# A nanobody against an archaeal DNA-repair methyltransferase, one substitution at a time

The target is methylated-DNA–[protein]-cysteine S-methyltransferase from the archaeon Methanocella sp. CWC-04, a repair protein that takes alkyl groups off damaged DNA. The binder is a nanobody, numbered here straight along its chain rather than by an antibody scheme. Everything said below about structure or binding was computed, not measured in a laboratory.

Target sequence: MVLELEGDVIKKLSFQSEKPNIRRTSSEVVKDLEEYFDTGKIDMSKYRTDLSGLTEFEKRVLKATSDIPPGKTMAYSEVAKAAGNPGAARAVGNVLAKNPFPVIIPCHRVVAKNSIGGFTGDINVKIALLKLEGAIKQ

Starting binder sequence: QVQLQESGGGLVQAGGSLRLSCAASGNTFSILLTGWYRQAPGKEREFVAGILGTLTLYADSVKGRFTISRDNAKNTVYLQMNSLKPEDTAVYYCAADDVLRRLNYWGQGTQVTVSS

## How the starting design sat

All three of the binder's variable loops (CDRs) took part in the modelled complex. In CDR1, I31 lay on the target's F37, and L33 met N124, V125 and A128. In CDR2, L52, L55 and L57 leaned on the helix that includes A128 and K131. In CDR3, V99 and L100 sat against greasy residues such as V103, while R102 hydrogen-bonded to the target's backbone. From the framework, Y37 hydrogen-bonded to the target's D122, and F47 touched N124.

Each round changed one or two residues of the current lead, which was replaced only when a variant was predicted to do better.

## CDR3 along F15 and the 96–102 stretch

The first round was R101W. R101, in CDR3, rested against the target's S14 and F15. With R101W, the binder was expected to bind less tightly, so the current lead kept its arginine. The modelled tryptophan still touched S14 and F15 and reached L13 as well, so the contacts don't explain the loss.

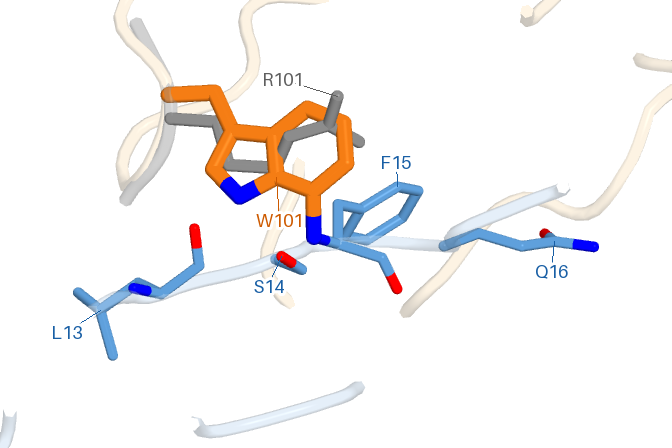
Close-up of R101W, with the old side chain in gray, the new one in orange and the target's L13, S14, F15 and Q16 in blue. Only one of the repeated predictions is pictured each time, with dashes for its possible hydrogen bonds; the text follows the consensus of the predictions, so the two can differ.

Next came L103R, near the end of CDR3, where L103 had no lasting contact with the target. The way I see it, L103R was a predicted loss for binding, and the leucine stayed. The model gave no trustworthy placement for the arginine, and with no contact there to lose, the reason remains open.

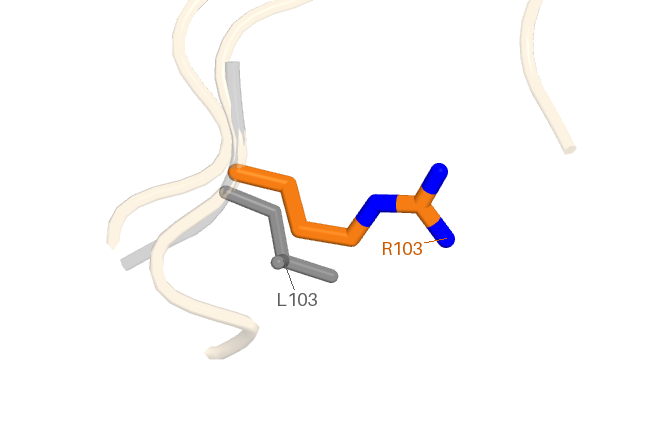
Close-up of L103R, where no target residue lies close enough to be drawn.

D98K reversed a charge in the same loop. D98 only grazed the target's F15. Carrying D98K, the binder was predicted to attach to the target far less firmly, and the aspartate was kept. The lysine's position could not be modelled reliably. So slight a contact doesn't account for so large a drop.

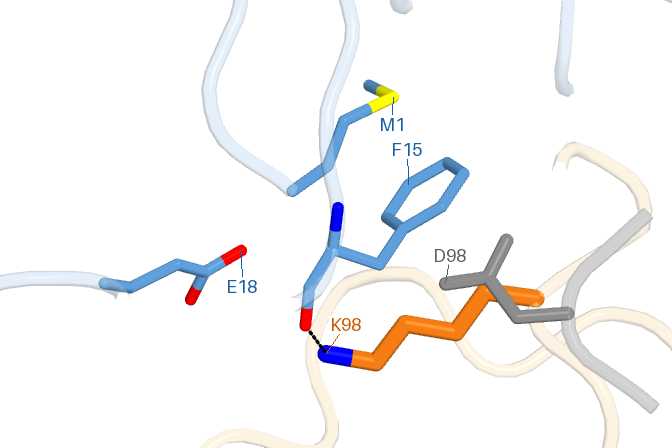
Close-up of D98K, with the target's M1, F15 and E18.

Let's talk about R102K. R102 hydrogen-bonded to the backbone of the target's L96, A97 and N99, and lay against P102. The substitution was predicted to hurt binding to the target, and R102 stayed in the lead. The lysine had no dependable pose. It keeps the positive charge but has a single nitrogen at its tip, so it probably can't sustain as many hydrogen bonds as arginine.

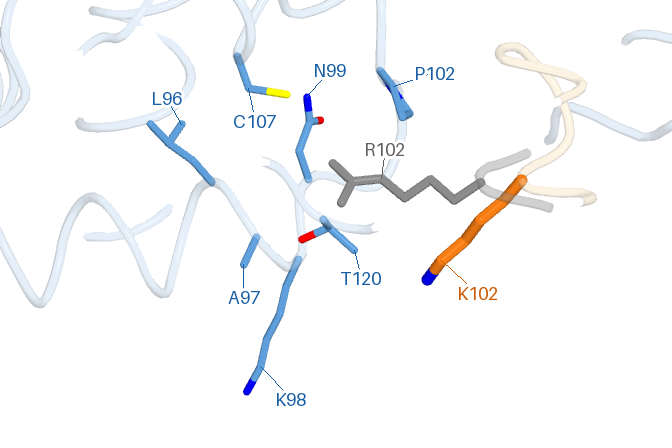
Close-up of R102K, laid onto the earlier design's pose, with the target's L96, A97, K98, N99, P102, C107 and T120.

## Where CDR2 and CDR3 meet the helices

G53L+D97E changed two loops at once. G53, in CDR2, came only marginally near the target's F37. D97, in CDR3, touched V125 and D122, the latter a residue of like charge. With G53L+D97E, the binder was expected to bind far less tightly, and neither change was kept. No reliable new contacts could be read. Glutamate keeps the negative charge near D122 and leucine adds bulk at 53, but the round can't say which mattered.

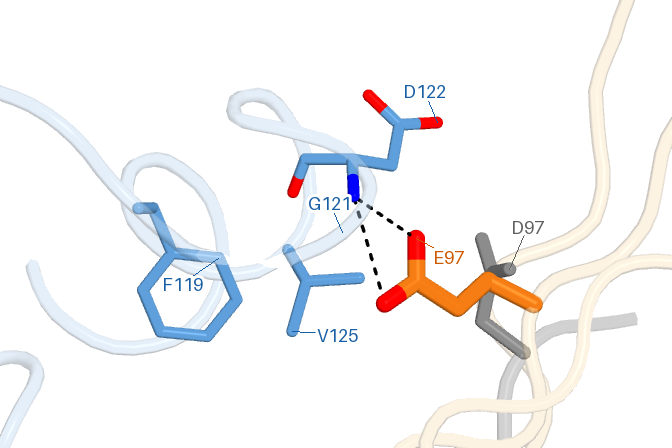
Close-up of D97E, with the target's F119, G121, D122 and V125.

L55H followed, in CDR2, where L55 covered the target's A128, K131 and Q138. The way I see it, L55H was a predicted loss for binding, so the leucine remained. The histidine touched L132 and hydrogen-bonded to Q138, but gave up A128 and K131. Nearby, F29 reached E34, L32 reached F37 and L52 reached L132, while I31 and L52 both left F37. A likely reason is that histidine is more polar than this mostly greasy surface favors.

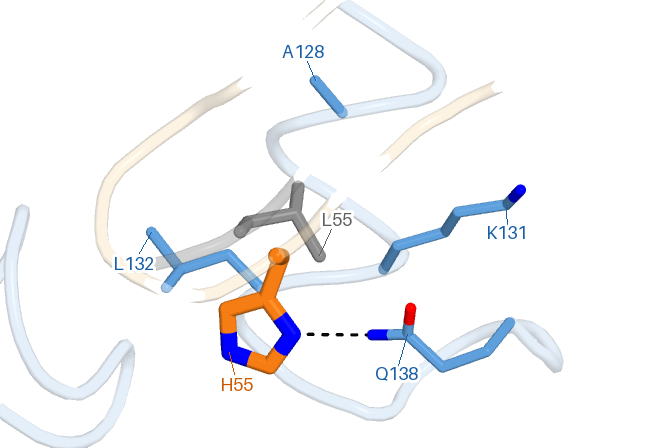
Close-up of L55H, with the target's A128, K131, L132 and Q138.

L100D put a charge into the middle of CDR3. L100 nestled among the target's M1, L33 and V103. Carrying L100D, the binder was predicted to attach to the target far less firmly, and L100 was retained. The aspartate's placement was too uncertain to read, but a negative charge is probably costly among such hydrophobic neighbors.

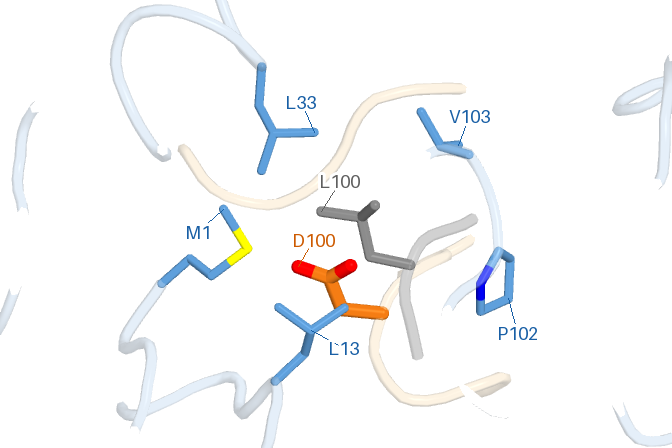
Close-up of L100D, laid onto the earlier design's pose, with the target's M1, L13, L33, P102 and V103.

Let's talk about L52M. L52, in CDR2, pressed on the target's F37 and A128. The swap was predicted to hurt binding to the target, and the leucine stayed. No firm pose emerged for the methionine. Both residues are hydrophobic, so the difference may lie in methionine's longer, more flexible chain.

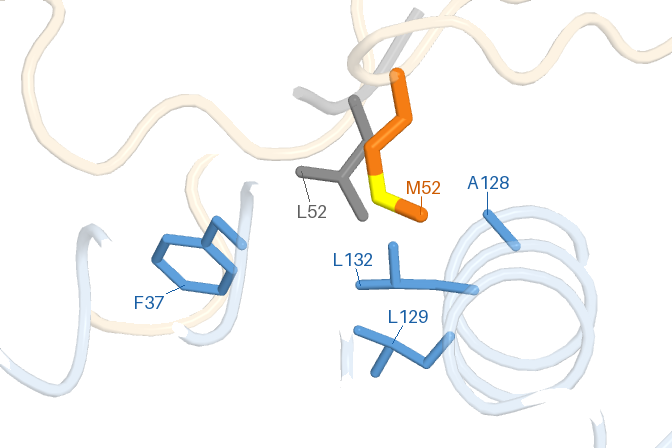
Close-up of L52M, with the target's F37, A128, L129 and L132.

G53A+D97R returned to a familiar pair of positions, with G53 still grazing F37 and D97 still beside D122 and V125. With G53A+D97R, the binder was expected to bind less tightly, and both original residues were kept. Neither new side chain could be placed with confidence. Arginine's charge is opposite to D122's, yet any benefit from that didn't carry the pair, and the two effects can't be separated.

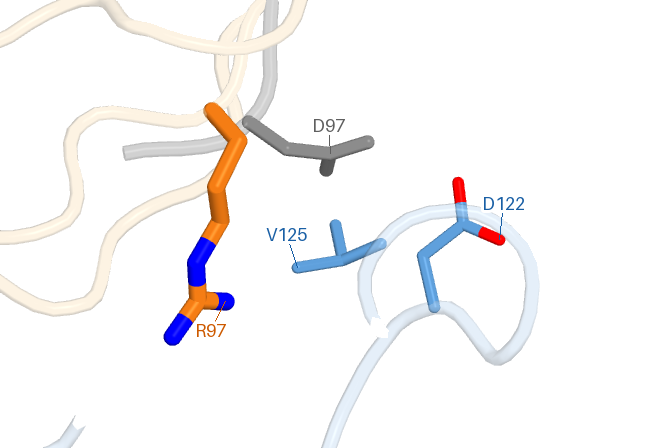
Close-up of D97R, laid onto the earlier design's pose, with the target's D122 and V125.

## CDR1, CDR2 and CDR3 around the N124–L132 helix

F29L+D97N paired CDR1 with CDR3. F29 had no lasting contact, while D97 still touched V125 and the like-charged D122. The way I see it, F29L+D97N was a predicted gain for binding, and both substitutions entered the current lead. L29 also lacked a steady contact, and N97 kept V125 but no longer touched D122. Removing a negative charge from beside D122 may have helped, though F29L came along and its share is unknown.

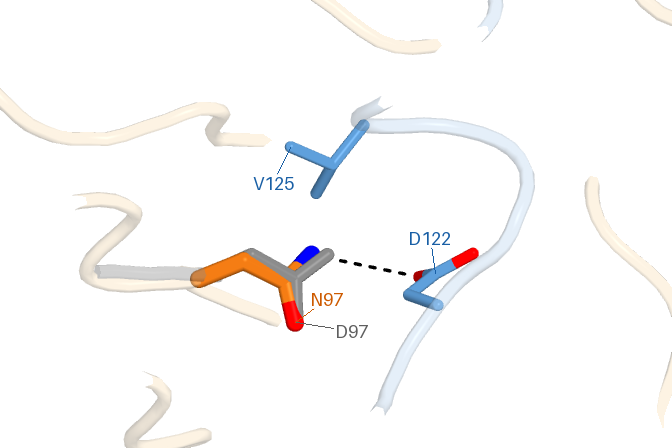
Close-up of D97N, with the target's D122 and V125.

L33K placed a charge in CDR1, where L33 sat against the target's N124, V125 and A128. Carrying L33K, the binder was predicted to attach to the target far less firmly, and the leucine stayed. The model couldn't settle the lysine's position. A charged side chain probably pays a high price beside V125 and A128.

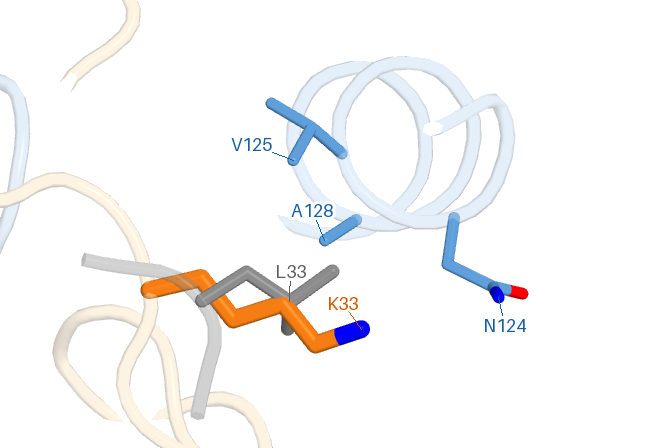
Close-up of L33K, with the target's N124, V125 and A128.

Let's talk about L55V. In the current lead, L55 touched the target's A128, K131 and L132. The change was predicted to help binding to the target, so V55 joined F29L and D97N in the lead. Valine met the same three residues. The contacts therefore don't explain the gain; they show only that a smaller greasy side chain could still cover this spot.

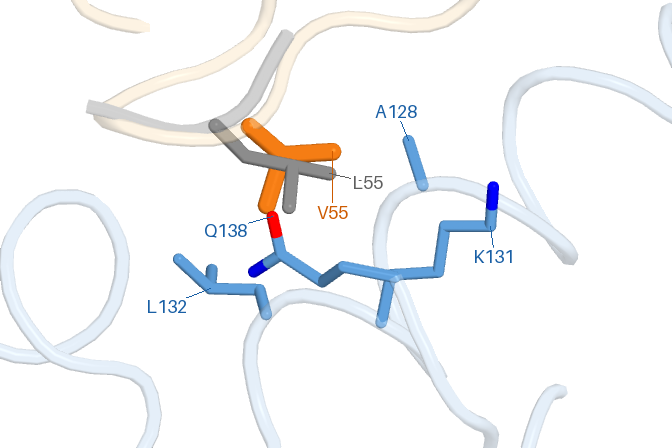
Close-up of L55V, with the target's A128, K131, L132 and Q138.

L52K+R102K came next. L52 was lying on the target's F37, A128 and L129, and R102 was hydrogen-bonding to the backbone of N99 while touching P102 and T120. With L52K+R102K, the binder was expected to bind far less tightly, and the lead was unchanged. Neither lysine had a reliable pose. R102K had already been predicted to hurt by itself; a charge at 52, facing greasy residues, may have added to the damage, but L52K was not isolated.

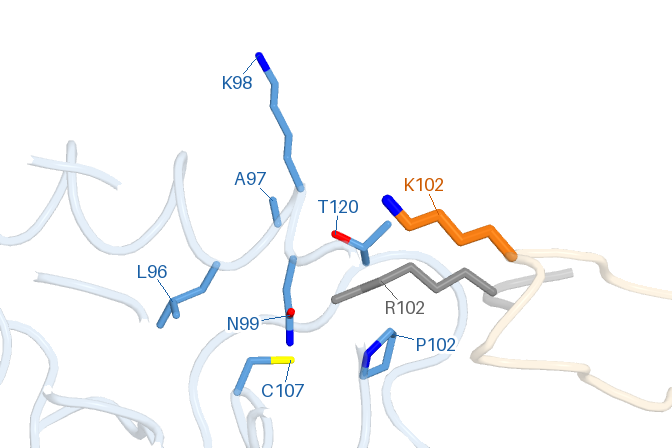
Close-up of R102K, laid onto the earlier design's pose, with the target's L96, A97, K98, N99, P102, C107 and T120.

L33I was a gentler change in CDR1, at a leucine then touching N124 and V125. The way I see it, L33I was a predicted non-event for binding, and the lead kept L33. Isoleucine held V125 and gained L129 but lost N124. Elsewhere, L52 picked up L132 and V55 let go of A128. The two side chains are similar in size and greasiness, which probably explains the tie.

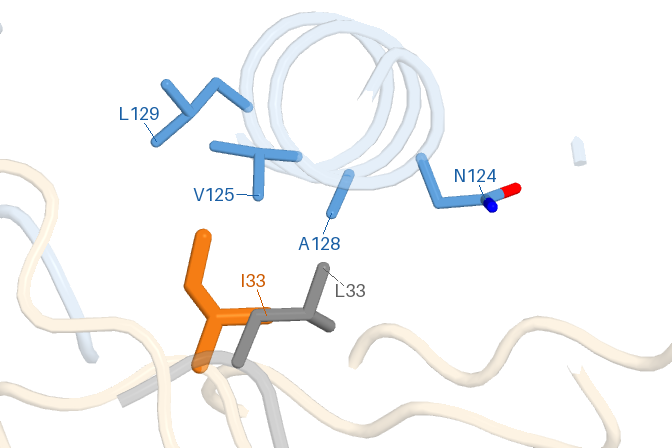
Close-up of L33I, with the target's N124, V125, A128 and L129.

## The F37 corner and the tip of CDR3

L100Y brought an aromatic ring to CDR3, where L100 now touched the target's L13, L33, F37 and V103. Carrying L100Y, the binder was predicted to attach to the target with equal firmness, and the leucine stayed. The binder shifted in the model, and Y100 kept only L13. L32 gained F37, V99 gained P102, and the binder's N104 gained a hydrogen bond to D122; I31 lost F37, V99 lost V125 and R102 lost P102. The new contacts may have offset the lost ones.

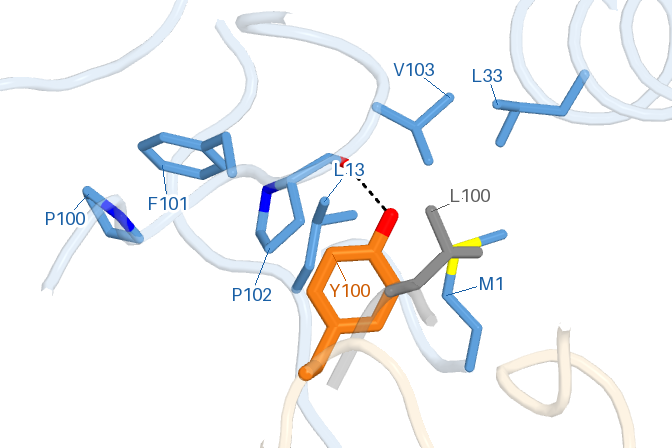
Close-up of L100Y, with the target's M1, L13, L33, P100, F101, P102 and V103.

Let's talk about L32G. L32, in CDR1, had no steady contact in the lead. The substitution was predicted to help binding to the target, and G32 was carried forward. The glycine merely brushed F37, but L29 now reached V30 and E34, and L52 reached L132, while I31 lost F37 and V99 lost V125. Perhaps removing the bulky side chain gave its neighbors room to settle.

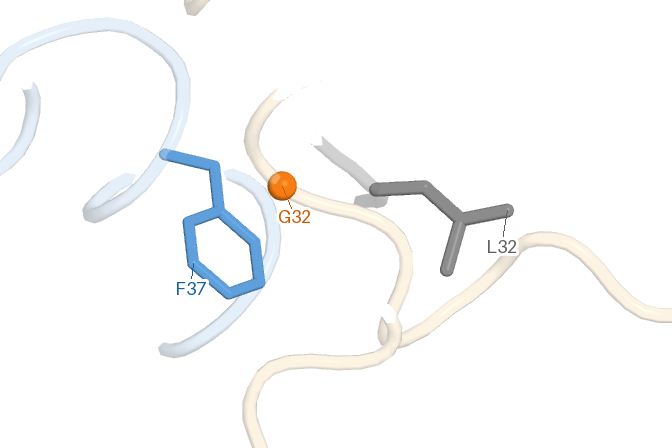
Close-up of L32G, with the target's F37.

G32D+R102H then altered that new glycine, which grazed F37, along with R102, which bonded to the backbone of L96, A97 and N99 and touched N99, P102 and T120. With G32D+R102H, the binder was expected to bind less tightly, and both residues were left alone. D32 made no lasting contact. H102 touched P102, F119 and T120 and hydrogen-bonded to T120's backbone, but lost the other three backbone partners. V99 gained V125 and L100 gained F37, while L29 lost V30 and E34 and V99 lost V103. Histidine's shorter reach may be part of the reason, but G32D can't be ruled out.

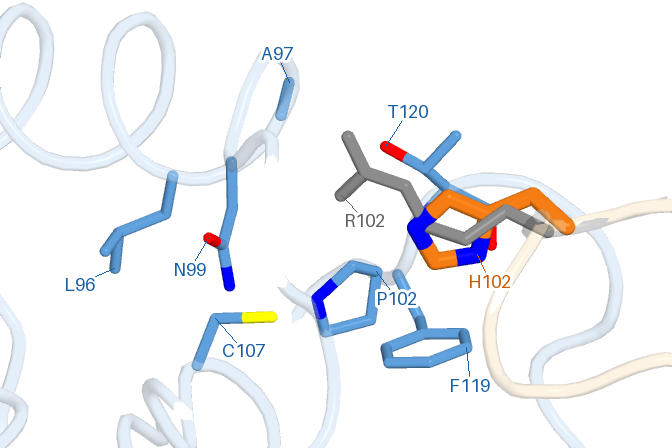
Close-up of R102H, with the target's L96, A97, N99, P102, C107, F119 and T120.

L100I revisited the leucine in CDR3, now against the target's M1, L13 and V103. The way I see it, L100I was a predicted non-event for binding, and L100 stayed. The isoleucine only skimmed P102, while L29 gained L33. The contacts alone don't show why so little changed.

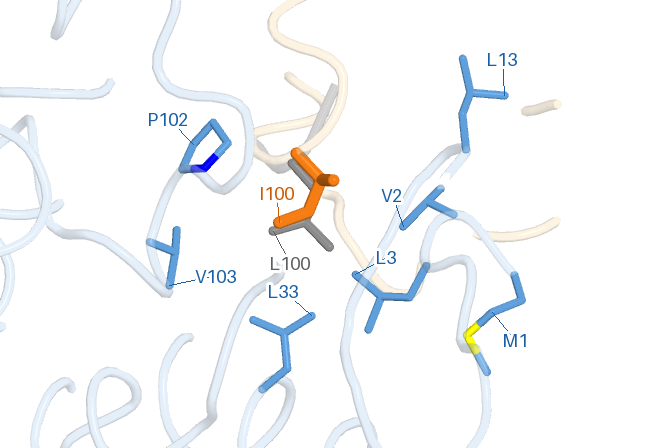
Close-up of L100I, with the target's M1, V2, L3, L13, L33, P102 and V103.

## The overall best design

The best design carried F29L, L32G, L55V and D97N, and was predicted to bind far better than the starting point. Its modelled interface was a confident one.

Final binder sequence: QVQLQESGGGLVQAGGSLRLSCAASGNTLSIGLTGWYRQAPGKEREFVAGILGTVTLYADSVKGRFTISRDNAKNTVYLQMNSLKPEDTAVYYCAANDVLRRLNYWGQGTQVTVSS

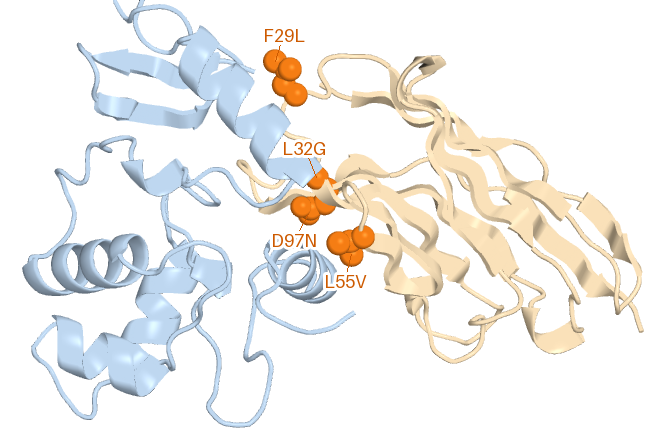
The whole final complex, with the target in pale blue, the binder in pale orange and the side chains that differ from the start as orange spheres.

## What this target wants from a binder

The predictions favor a greasy binder surface against the target's F37 and the helix from N124 to L132. Position 33 tolerated leucine or isoleucine but not lysine. Position 52 favored leucine over methionine, and lysine there failed in company with R102K. Position 55 did best with valine, while histidine fell short.

Position 100 also wants an uncharged side chain: leucine, isoleucine and tyrosine came out level, and aspartate was much worse. Position 102 favors arginine, whose hydrogen bonds reach the target's backbone around L96 to N99. Lysine alone was a poor stand-in, and histidine did no better when paired with G32D.

Near D122, asparagine at 97 is the favored choice, though its gain came together with F29L. Glutamate and arginine there appeared only alongside changes to G53, so neither they nor those changes can be judged alone. Glycine at 32 was favored over leucine; aspartate there was tried only with R102H.

Contact counting has limits here. R101W, D98K and L103R were all predicted to hurt, although the contacts gave no clear reason, so those positions are best left as they are. Y37, F47 and L57 kept their places in the final interface but were never varied, so their importance remains untested.